# A nanobody against a Bacillaceae SLAP domain-containing protein

## The starting interface

The target was a SLAP domain-containing protein from Bacillaceae, possibly a single domain of it.

Target sequence: MQNLTFESAWSKTISNKDRKQIERAFSDAVFDTVNSIYLSPLWQAINHKNHLLITVLIHNTTQQDLSFHNTKMRYIEGNQIVAEHSFTIPSLVIEPQTSMPWTFIFPVDSMRIRAALKNGKLEIVDSE

Starting nanobody: QVQLQESGGGLVQPGGSLRLSCAASGLISSSNYMSWYRQAPGKERELVATTTLSGSSTQYADSVKGRFTISRDNAKNTVSLQMNSLKPEDTAVYYCNLFVESGGRFSQYWGQGTQVTVSS

Here is the predicted structure of the unmutated complex.
């Protein structure tokens, strides 16, 4: 079955409030088909450097490790692409049948329009 | 758990001064940010001032530059906002915010807010 895990730095610093929200998102997750990658939204913000921070619960329902090497991701609000950026995160590897939370940071120059931070969705662009 | 407690709000005449204070429990890292936001009736919450807990960076909204000063006391985990030359348009609920970023994670914590009213 699907397992919920936390990257080691996350484990050390996560608040009880955030852990409960992630556990609820994990328990509520529904997958139309297995053997795919799903992203459940958790929370988002703009930091004081105007970076867009998107936190999601990543669900690897496949039988292979999921890693991020030049992985193009897109943040969408409604039908509009707000930001698009390619991520390389060597420390993030998600084992098969494993869900793990992560924050993707979009730099200012990756923004196409101003984020409303409402009803946003993060997608992997080149997923198979 | 992190908790934030604001104090110092109140009623003041135009041109007057107030000092807001925010105490944080459970906060240790110097790389985190503490900020003051405000929200006037019918408007969105807006950033007023931000400081890193190291003191290496401060930022102010253009509307408050030269009038407001954010300062911190890391020994007491407190951040203060000195508000001088207050104007009626500064009337709002002021919120303390802690923004924690680390290792592919971020969290925000908000206080309950303190009312500032600038009126004759």
């Amino acid at each position: 079955m699907q397992n919920l895990t936390f990257e080691s730095a996350w484990s050390k610093t996560i608040s009880n409030k955030d852990r409960k929200q992630i556990e609820r998102a994990f328990s509520d997750a529904v997958f139309d088909t297995v053997n795919s990658i799903y992203l459940s939204p958790l929370w988002q913000a703009i930091n004081h450097k105007n970076h867009l921070l998107i936190t999601v619960l990543i669900h690897n329902t496949t039988q292979q490790d999921l890693s991020f090497h030049n992985t193009k991701m897109r943040y969408i609000e409604g039908n509009q692409i707000v930001a698009e950026h390619s991520f390389t995160i060597p420390s993030l590897v998600i084992e098969p049948q494993t869900s793990m939370p992560w924050t993707f940071i979009f730099p200012v120059d990756s923004m196409r329009i101003r984020a409303a931070l409402k009803n946003g969705k993060l997608e992997i662009v080149d997923s198979e | 758990q992190v908790q934030l407690q604001e104090s110092g709000g109140g009623l003041v005449q135009p041109g007057g001064s107030l000092r807001l204070s925010c105490a944080a429990s459970g906060l240790i890292s110097s790389s985190n940010y503490m900020s003051w936001y405000r929200q006037a009736p019918g408007k969105e919450r807006e950033l007023v001032a931000t400081t890193t807990l190291s003191g290496s960076s401060t930022q102010y909204a253009d509307s408050v530059k030269g009038r407001f000063t954010i300062s911190r006391d890391n020994a007491k985990n407190t951040v203060s906002l000195q508000m001088n030359s207050l104007k009626p348009e500064d009337t709002a609920v002021y919120y303390c915010n802690l923004f924690v970023e680390s290792g592919g994670r971020f969290s925000q914590y908000w206080g309950q807010g303190t009312q500032v009213t600038v009126s004759s």

Residues are numbered sequentially along each chain, not by an antibody scheme. All structures and outcomes here were computed, so each verdict reflects a prediction and not an experiment.

The nanobody made most of its contacts through CDR3. Its F99 and F106 lay on the target's strands, both touching A45 and L53, while its E101 hydrogen-bonded to target N47 and its G104 paired backbone to backbone with target T103. Binder R105 and S107 faced a helical stretch bearing W10, T13 and D18. From CDR1 and CDR2, Y33, T50 and Q59 gathered around target H48.

Each variant was built on the best design so far, the incumbent, and compared with it. Mutations always refer to the nanobody.

## CDR3 between the helices and strands

The first variant, R105F with S107R, scored above the starting design. F105 gave up the arginine's hydrogen bond to target T13 but lay against W10, T13 and I14, a largely nonpolar patch suited to a ring. Where serine had hydrogen-bonded to target D18, R107 formed a salt bridge, and it also reached W43 and hydrogen-bonded to Q21. Either mutation could account for the gain, and both were carried forward.

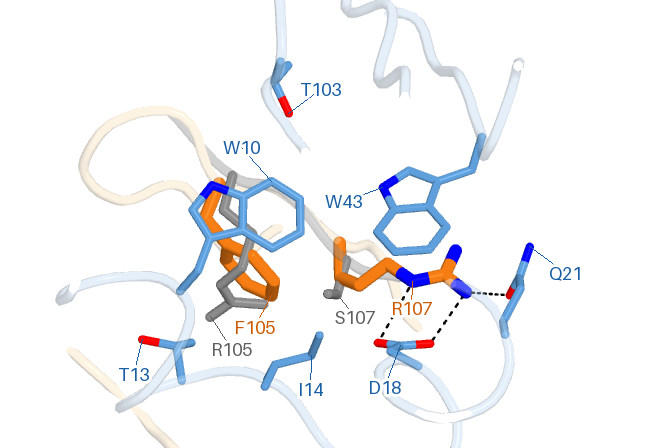
R105F and S107R near target W10, T13, I14, D18, Q21 and W43, with old side chains gray, new ones orange and target residues blue. Dashes in these pictures mark polar contacts in a single prediction; only those that persist from model to model count as bonds in the text.

The combination F99Y, E101D and G103Y was computed to be unfavorable. Y99 gained a hydrogen bond to target N47 but left A45, and Y103 reached target E7, S91 and W102. D101, one carbon shorter than glutamate, lost both N47 and L53. That loss may have outweighed the additions, and the incumbent stayed.

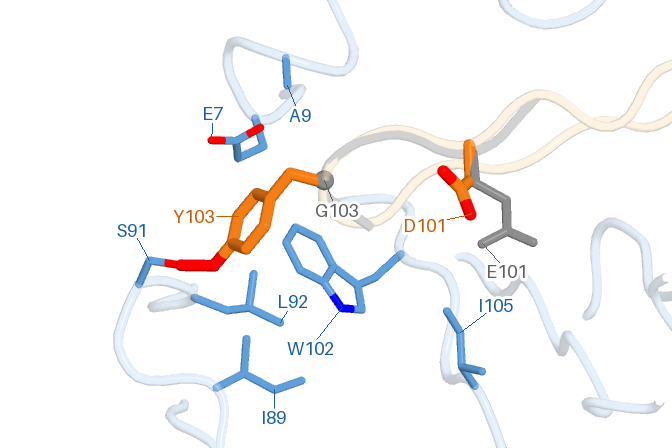
G103Y and E101D, with target E7, S91, W102 and I105.

Y33F with F106E scored far below the incumbent, and the model could not place the nanobody reliably. Y33 had rested on target H48, and F106 had covered target W43, Q44, A45, L53 and T103. A carboxylate on that mostly nonpolar surface was a likely cause, although Y33 lost its hydroxyl at the same time.

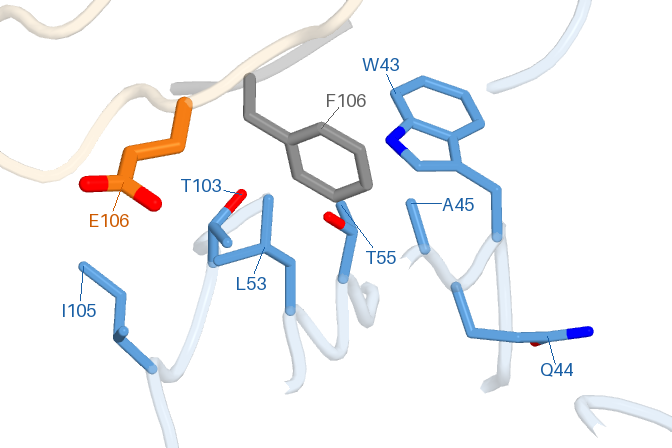
F106E, with target W43, Q44, A45, L53 and T103.

L27Q, G103N, F106Y and Q108Y together were predicted to be strongly deleterious, again leaving the binding mode uncertain. L27 had touched target T13, while G103 and Q108 had been peripheral. The site around binder F106 may have had no room for a hydroxyl, but four simultaneous mutations left that unproven.

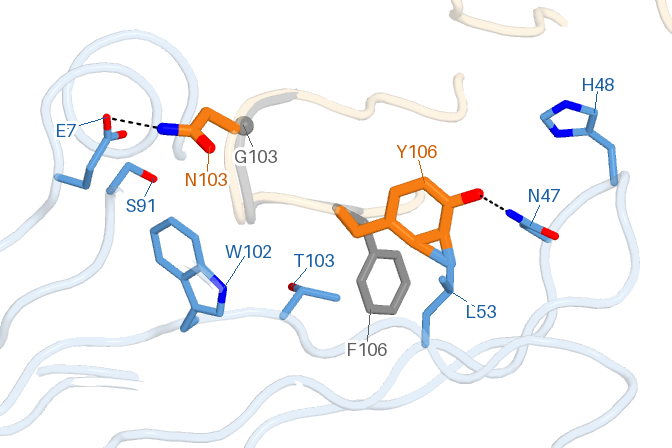
F106Y and G103N, with target E7, N47, H48, L53, W102 and T103.

S29F, G104S and R107S were predicted to be neutral as a set, and were not kept. Position 29 made no lasting contact with either side chain. S104 preserved the backbone pairing with target T103, added side-chain hydrogen bonds to E7 and W10, and touched W102. S107 kept only a hydrogen bond to target D18, so a gain at 104 may have offset a loss at 107.

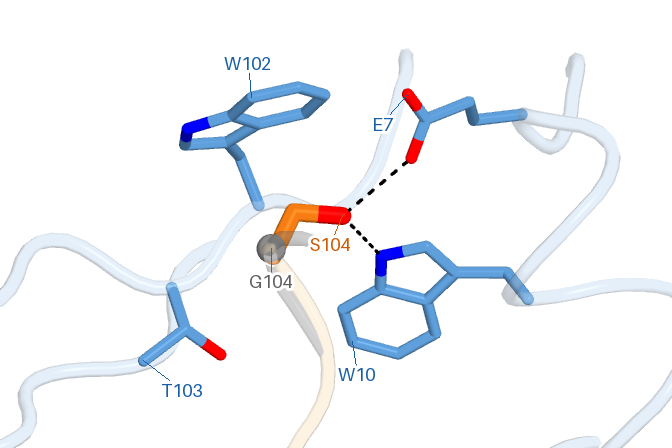
G104S, with target E7, W10, W102 and T103.

A variant carrying V100A, E101D and G104L was expected to be a much weaker binder, and yielded no dependable complex. V100 had only grazed target T13, but the other two positions had supplied hydrogen bonds. Leucine may have been too bulky where the backbone met target T103, and aspartate may again have fallen short of N47.

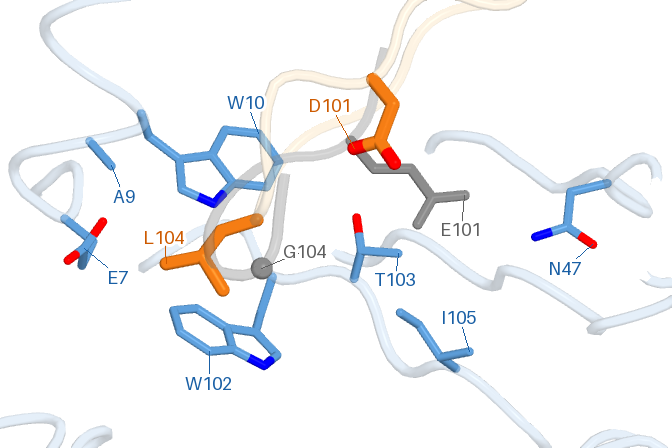
G104L and E101D, with target E7, W10, N47, W102 and T103.

Y33M, T50L, F105V and R107V were computed to be highly unfavorable together, with no settled docking. They altered two neighbors of target H48, removed the ring beside W10 and took away the charge that had paired with D18. Short, branched valines probably could not span the same helical surface, but the blame could not be divided.

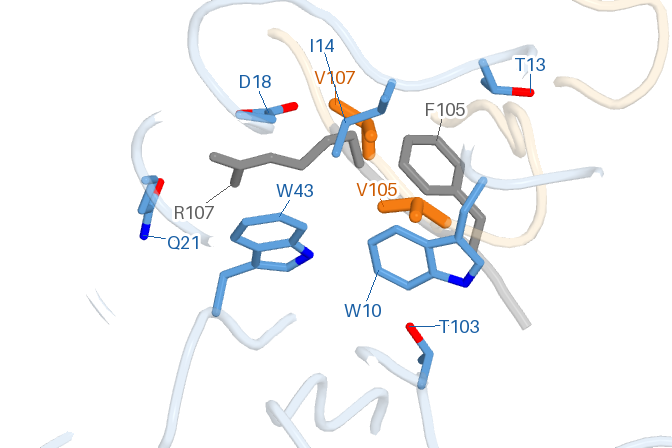
F105V and R107V laid onto the incumbent's pose, with target W10, T13, I14, D18, Q21 and W43.

## The flanks and tip of CDR3

The trio L27Y, Q108M and Y109E scored below the incumbent. M108 made fuller contact with target A45 than glutamine had, but Y27 lost the leucine's contact with T13. E109 touched nothing consistently, whereas tyrosine had brushed target D18. An acid near that aspartate could have been mildly repulsive.

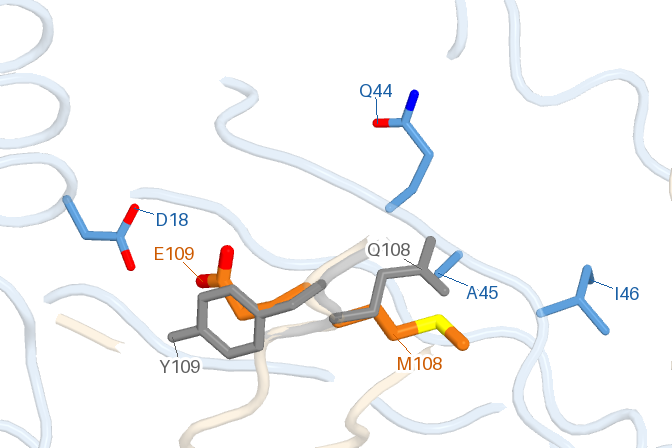
Q108M and Y109E, with target D18, Q44, A45 and I46.

G103P with G104S was predicted to be beneficial, and this pair entered the incumbent. S104 again retained the backbone hydrogen bonds to target W10 and T103, while adding a hydrogen bond to E7 and contact with W102. P103, like the glycine before it, only skimmed the target. Replacing two flexible glycines may also have helped hold the loop in its bound shape.

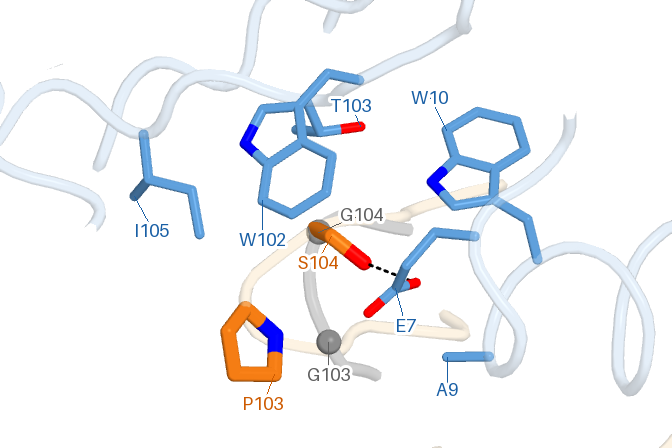
G104S and G103P, with target E7, W10, W102, T103 and I105.

## Side chains over the strands and W10

E101Y, F105W and Q108V were predicted to be very harmful in combination, and no trustworthy arrangement emerged. Tyrosine removed the carboxylate that had bonded to target N47, while tryptophan enlarged the ring lying on W10, T13 and I14. Crowding at either site was plausible, and Q108 had contributed little direct contact.

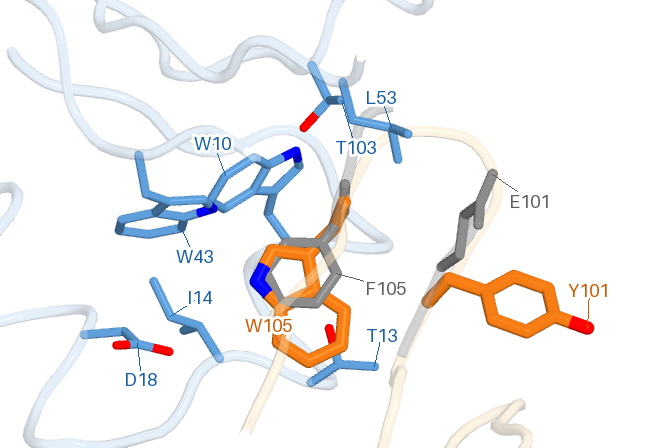
F105W and E101Y, with target W10, T13, I14, W43 and L53.

Y33F paired with F106W scored far below the incumbent, and its position on the target was unresolved. In this incumbent, binder Y33 both touched and hydrogen-bonded to target H48, and phenylalanine has no hydroxyl to offer. Tryptophan may also have overfilled the site between target W43 and L53, so neither mutation could be singled out.

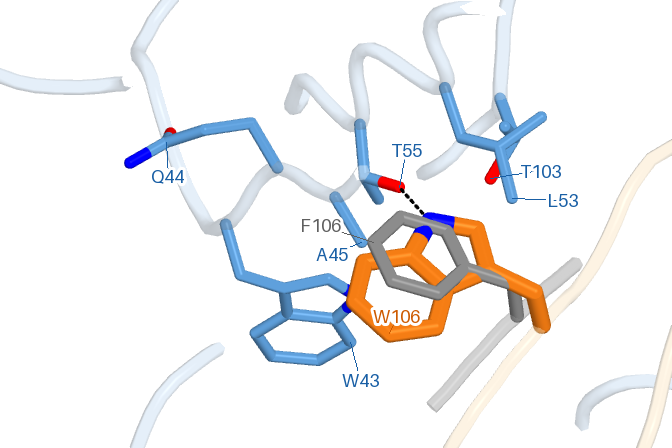
F106W, with target W43, Q44, A45, L53 and T103.

With L27N, Y33H, E101M and F106V, the nanobody was expected to be a far weaker binder, and it found no convincing placement. L27 had been marginal by this point, but the other three positions had held target H48, N47 and the strand surface. Methionine could not reproduce glutamate's hydrogen bonding, and valine would probably cover much less than the phenylalanine ring.

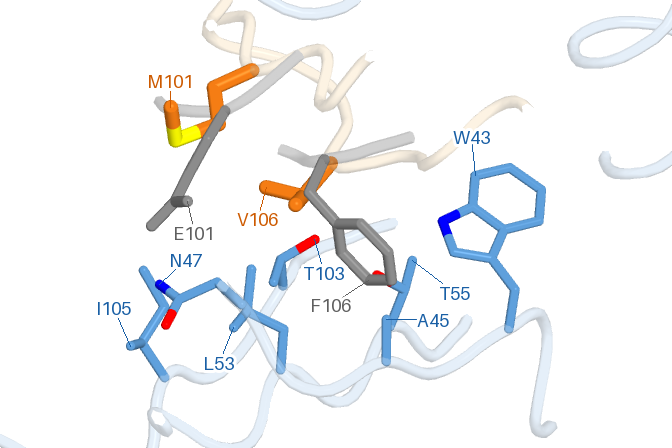
F106V and E101M laid onto the incumbent's pose, with target W43, A45, N47, L53 and T103.

## CDR2 beside K49

T52S, S57D and Y109R were computed to be favorable, and all three were carried forward. None of the original residues had held a steady contact, and neither did S52 or R109. D57, however, formed a salt bridge with target K49, and binder framework residue L47 came against H48. The new charge pair was the most visible explanation, though it was not tested alone.

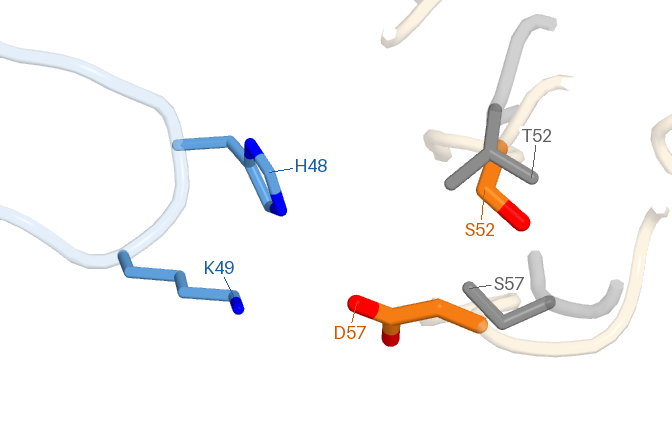
S57D and T52S, with target H48 and K49.

## The helical face

The variant with N32D, V100R, S102G and F105Y scored above the incumbent and replaced it. Y105 covered target W10, T13 and I14 just as phenylalanine had. R100 only grazed target T13, G102 remained at the edge of target I105, and D32 made no lasting contact. The contacts did not explain this improvement.

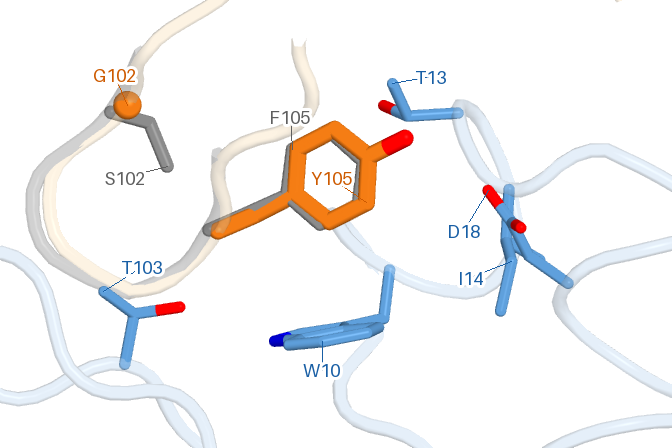
F105Y and S102G, with target W10, T13, I14, D18 and T103.

Y105S with R107S was predicted to be deleterious, and was dropped. S105 still touched target W10 and hydrogen-bonded to T13, but it no longer reached I14. S107 exchanged the D18 salt bridge and the W43 contact for a hydrogen bond to the T13 backbone. Small polar residues thus found partners, yet apparently could not replace the coverage and charge of the larger pair.

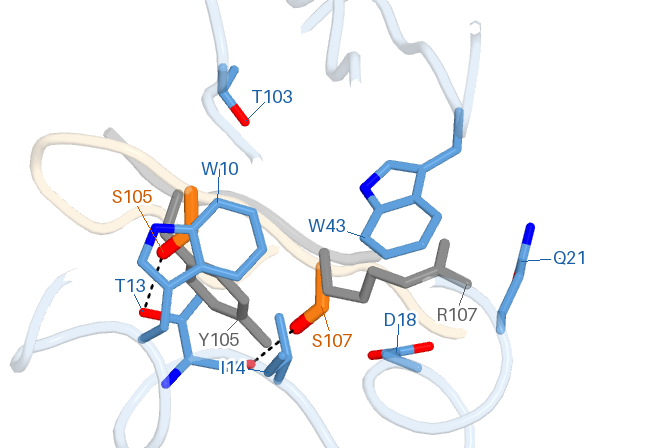
Y105S and R107S, with target W10, T13, I14, D18 and W43.

## Around N47, H48 and L53

T50L and E101D together were computed to be strongly unfavorable, leaving no reliable model of the complex. Leucine added bulk where threonine had fitted against target H48, and aspartate shortened the side chain that had reached N47 and L53. All three variants containing E101D fell below their incumbents, which suggested that length mattered as well as charge, although each carried other mutations.

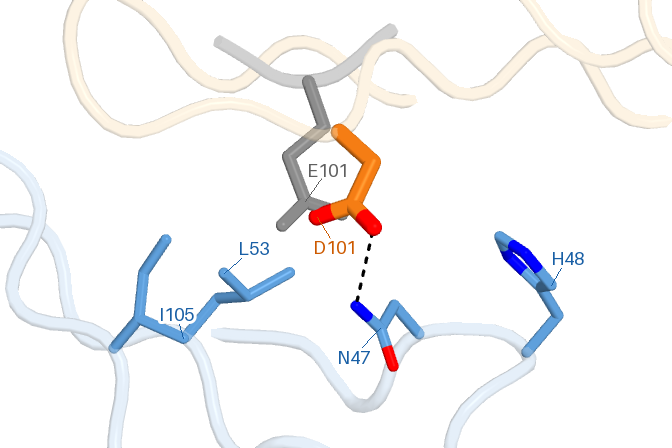
E101D, with target N47, H48, L53 and I105.

The set Y33F, D57E, R100K and P103S scored far below the incumbent. F33 still rested on target H48, and E57 formed a salt bridge with K49, which D57 had only brushed in this incumbent. K100 lost a faint contact with target T13, S103 stayed peripheral, and binder R109 gained a salt bridge to D18. These contacts did not account for the drop. Losing the tyrosine hydroxyl or the proline's rigidity may have mattered, and extra salt bridges evidently did not guarantee a better prediction.

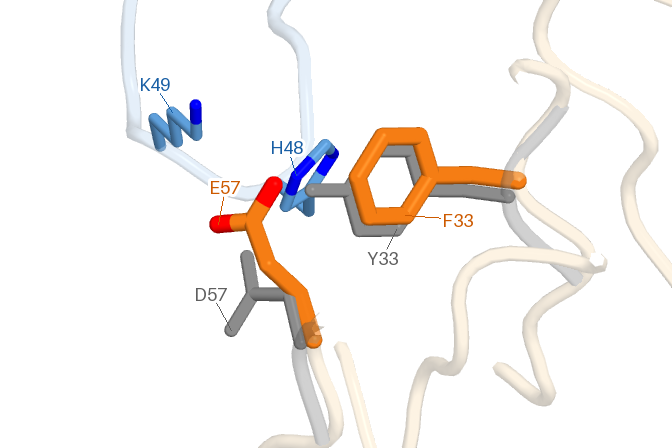
Y33F and D57E, with target H48 and K49.

F99D, Y105F and F106L were predicted to be severely harmful, and the nanobody had no well-defined placement. Phenylalanine at 105 had served in earlier incumbents, so suspicion fell on the other two mutations. They removed both rings from target A45 and L53, substituting a charge and a smaller aliphatic group.

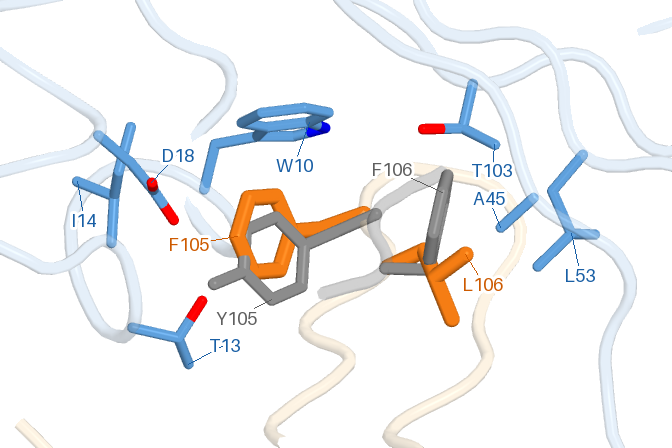
F106L and Y105F, with target W10, T13, I14, A45, L53 and T103.

## The whole interface

The best design was the incumbent established by N32D, V100R, S102G and F105Y. It also carried T52S, S57D, G103P, G104S, S107R and Y109R, and it scored far above the start, with a confidently predicted interface.

Final nanobody: QVQLQESGGGLVQPGGSLRLSCAASGLISSSDYMSWYRQAPGKERELVATTSLSGSDTQYADSVKGRFTISRDNAKNTVSLQMNSLKPEDTAVYYCNLFREGPSYFRQRWGQGTQVTVSS

In this model, binder framework residue E44 formed a salt bridge with target R114. Binder R109 sat close to target K17, a pairing of like charges that could be a liability.

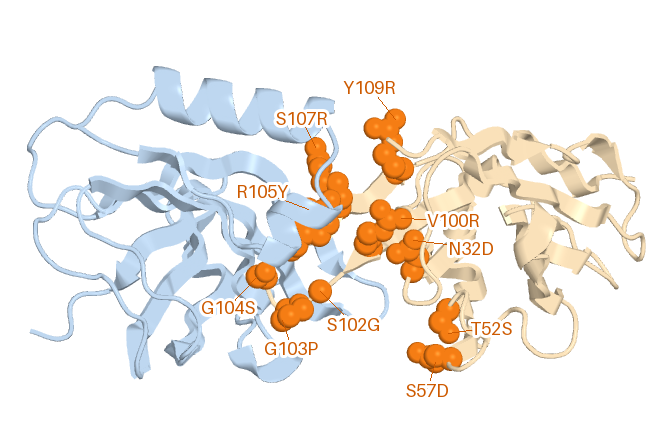
The final complex, with the target pale blue, the binder pale orange and side chains that differ from the start shown as orange spheres.

## What this target wants

The predictions favored a CDR3 that bridged the target's strands and helical face. On the strands, that meant phenylalanines at binder positions 99 and 106 over target A45 and L53, with glutamate at 101 reaching N47. At binder 104 they favored a small residue that preserved the backbone pairing with target T103, ideally serine for its bond to E7, with proline beside it at 103.

On the helical face, they favored phenylalanine or tyrosine at binder 105 against target W10, T13 and I14, and arginine at 107 against D18 and W43. Binder Y33 and T50 were best left beside target H48. Aspartate at 57 near target K49 accompanied a gain, although its salt bridge did not persist.

The predictions argued against replacing F106 or Y33, shortening or otherwise replacing E101, adding bulk at 50 or 104, and shrinking 105 and 107 together. Because every variant combined mutations, these preferences are inferences from recurring patterns, and whether any of the designs actually binds remains unknown.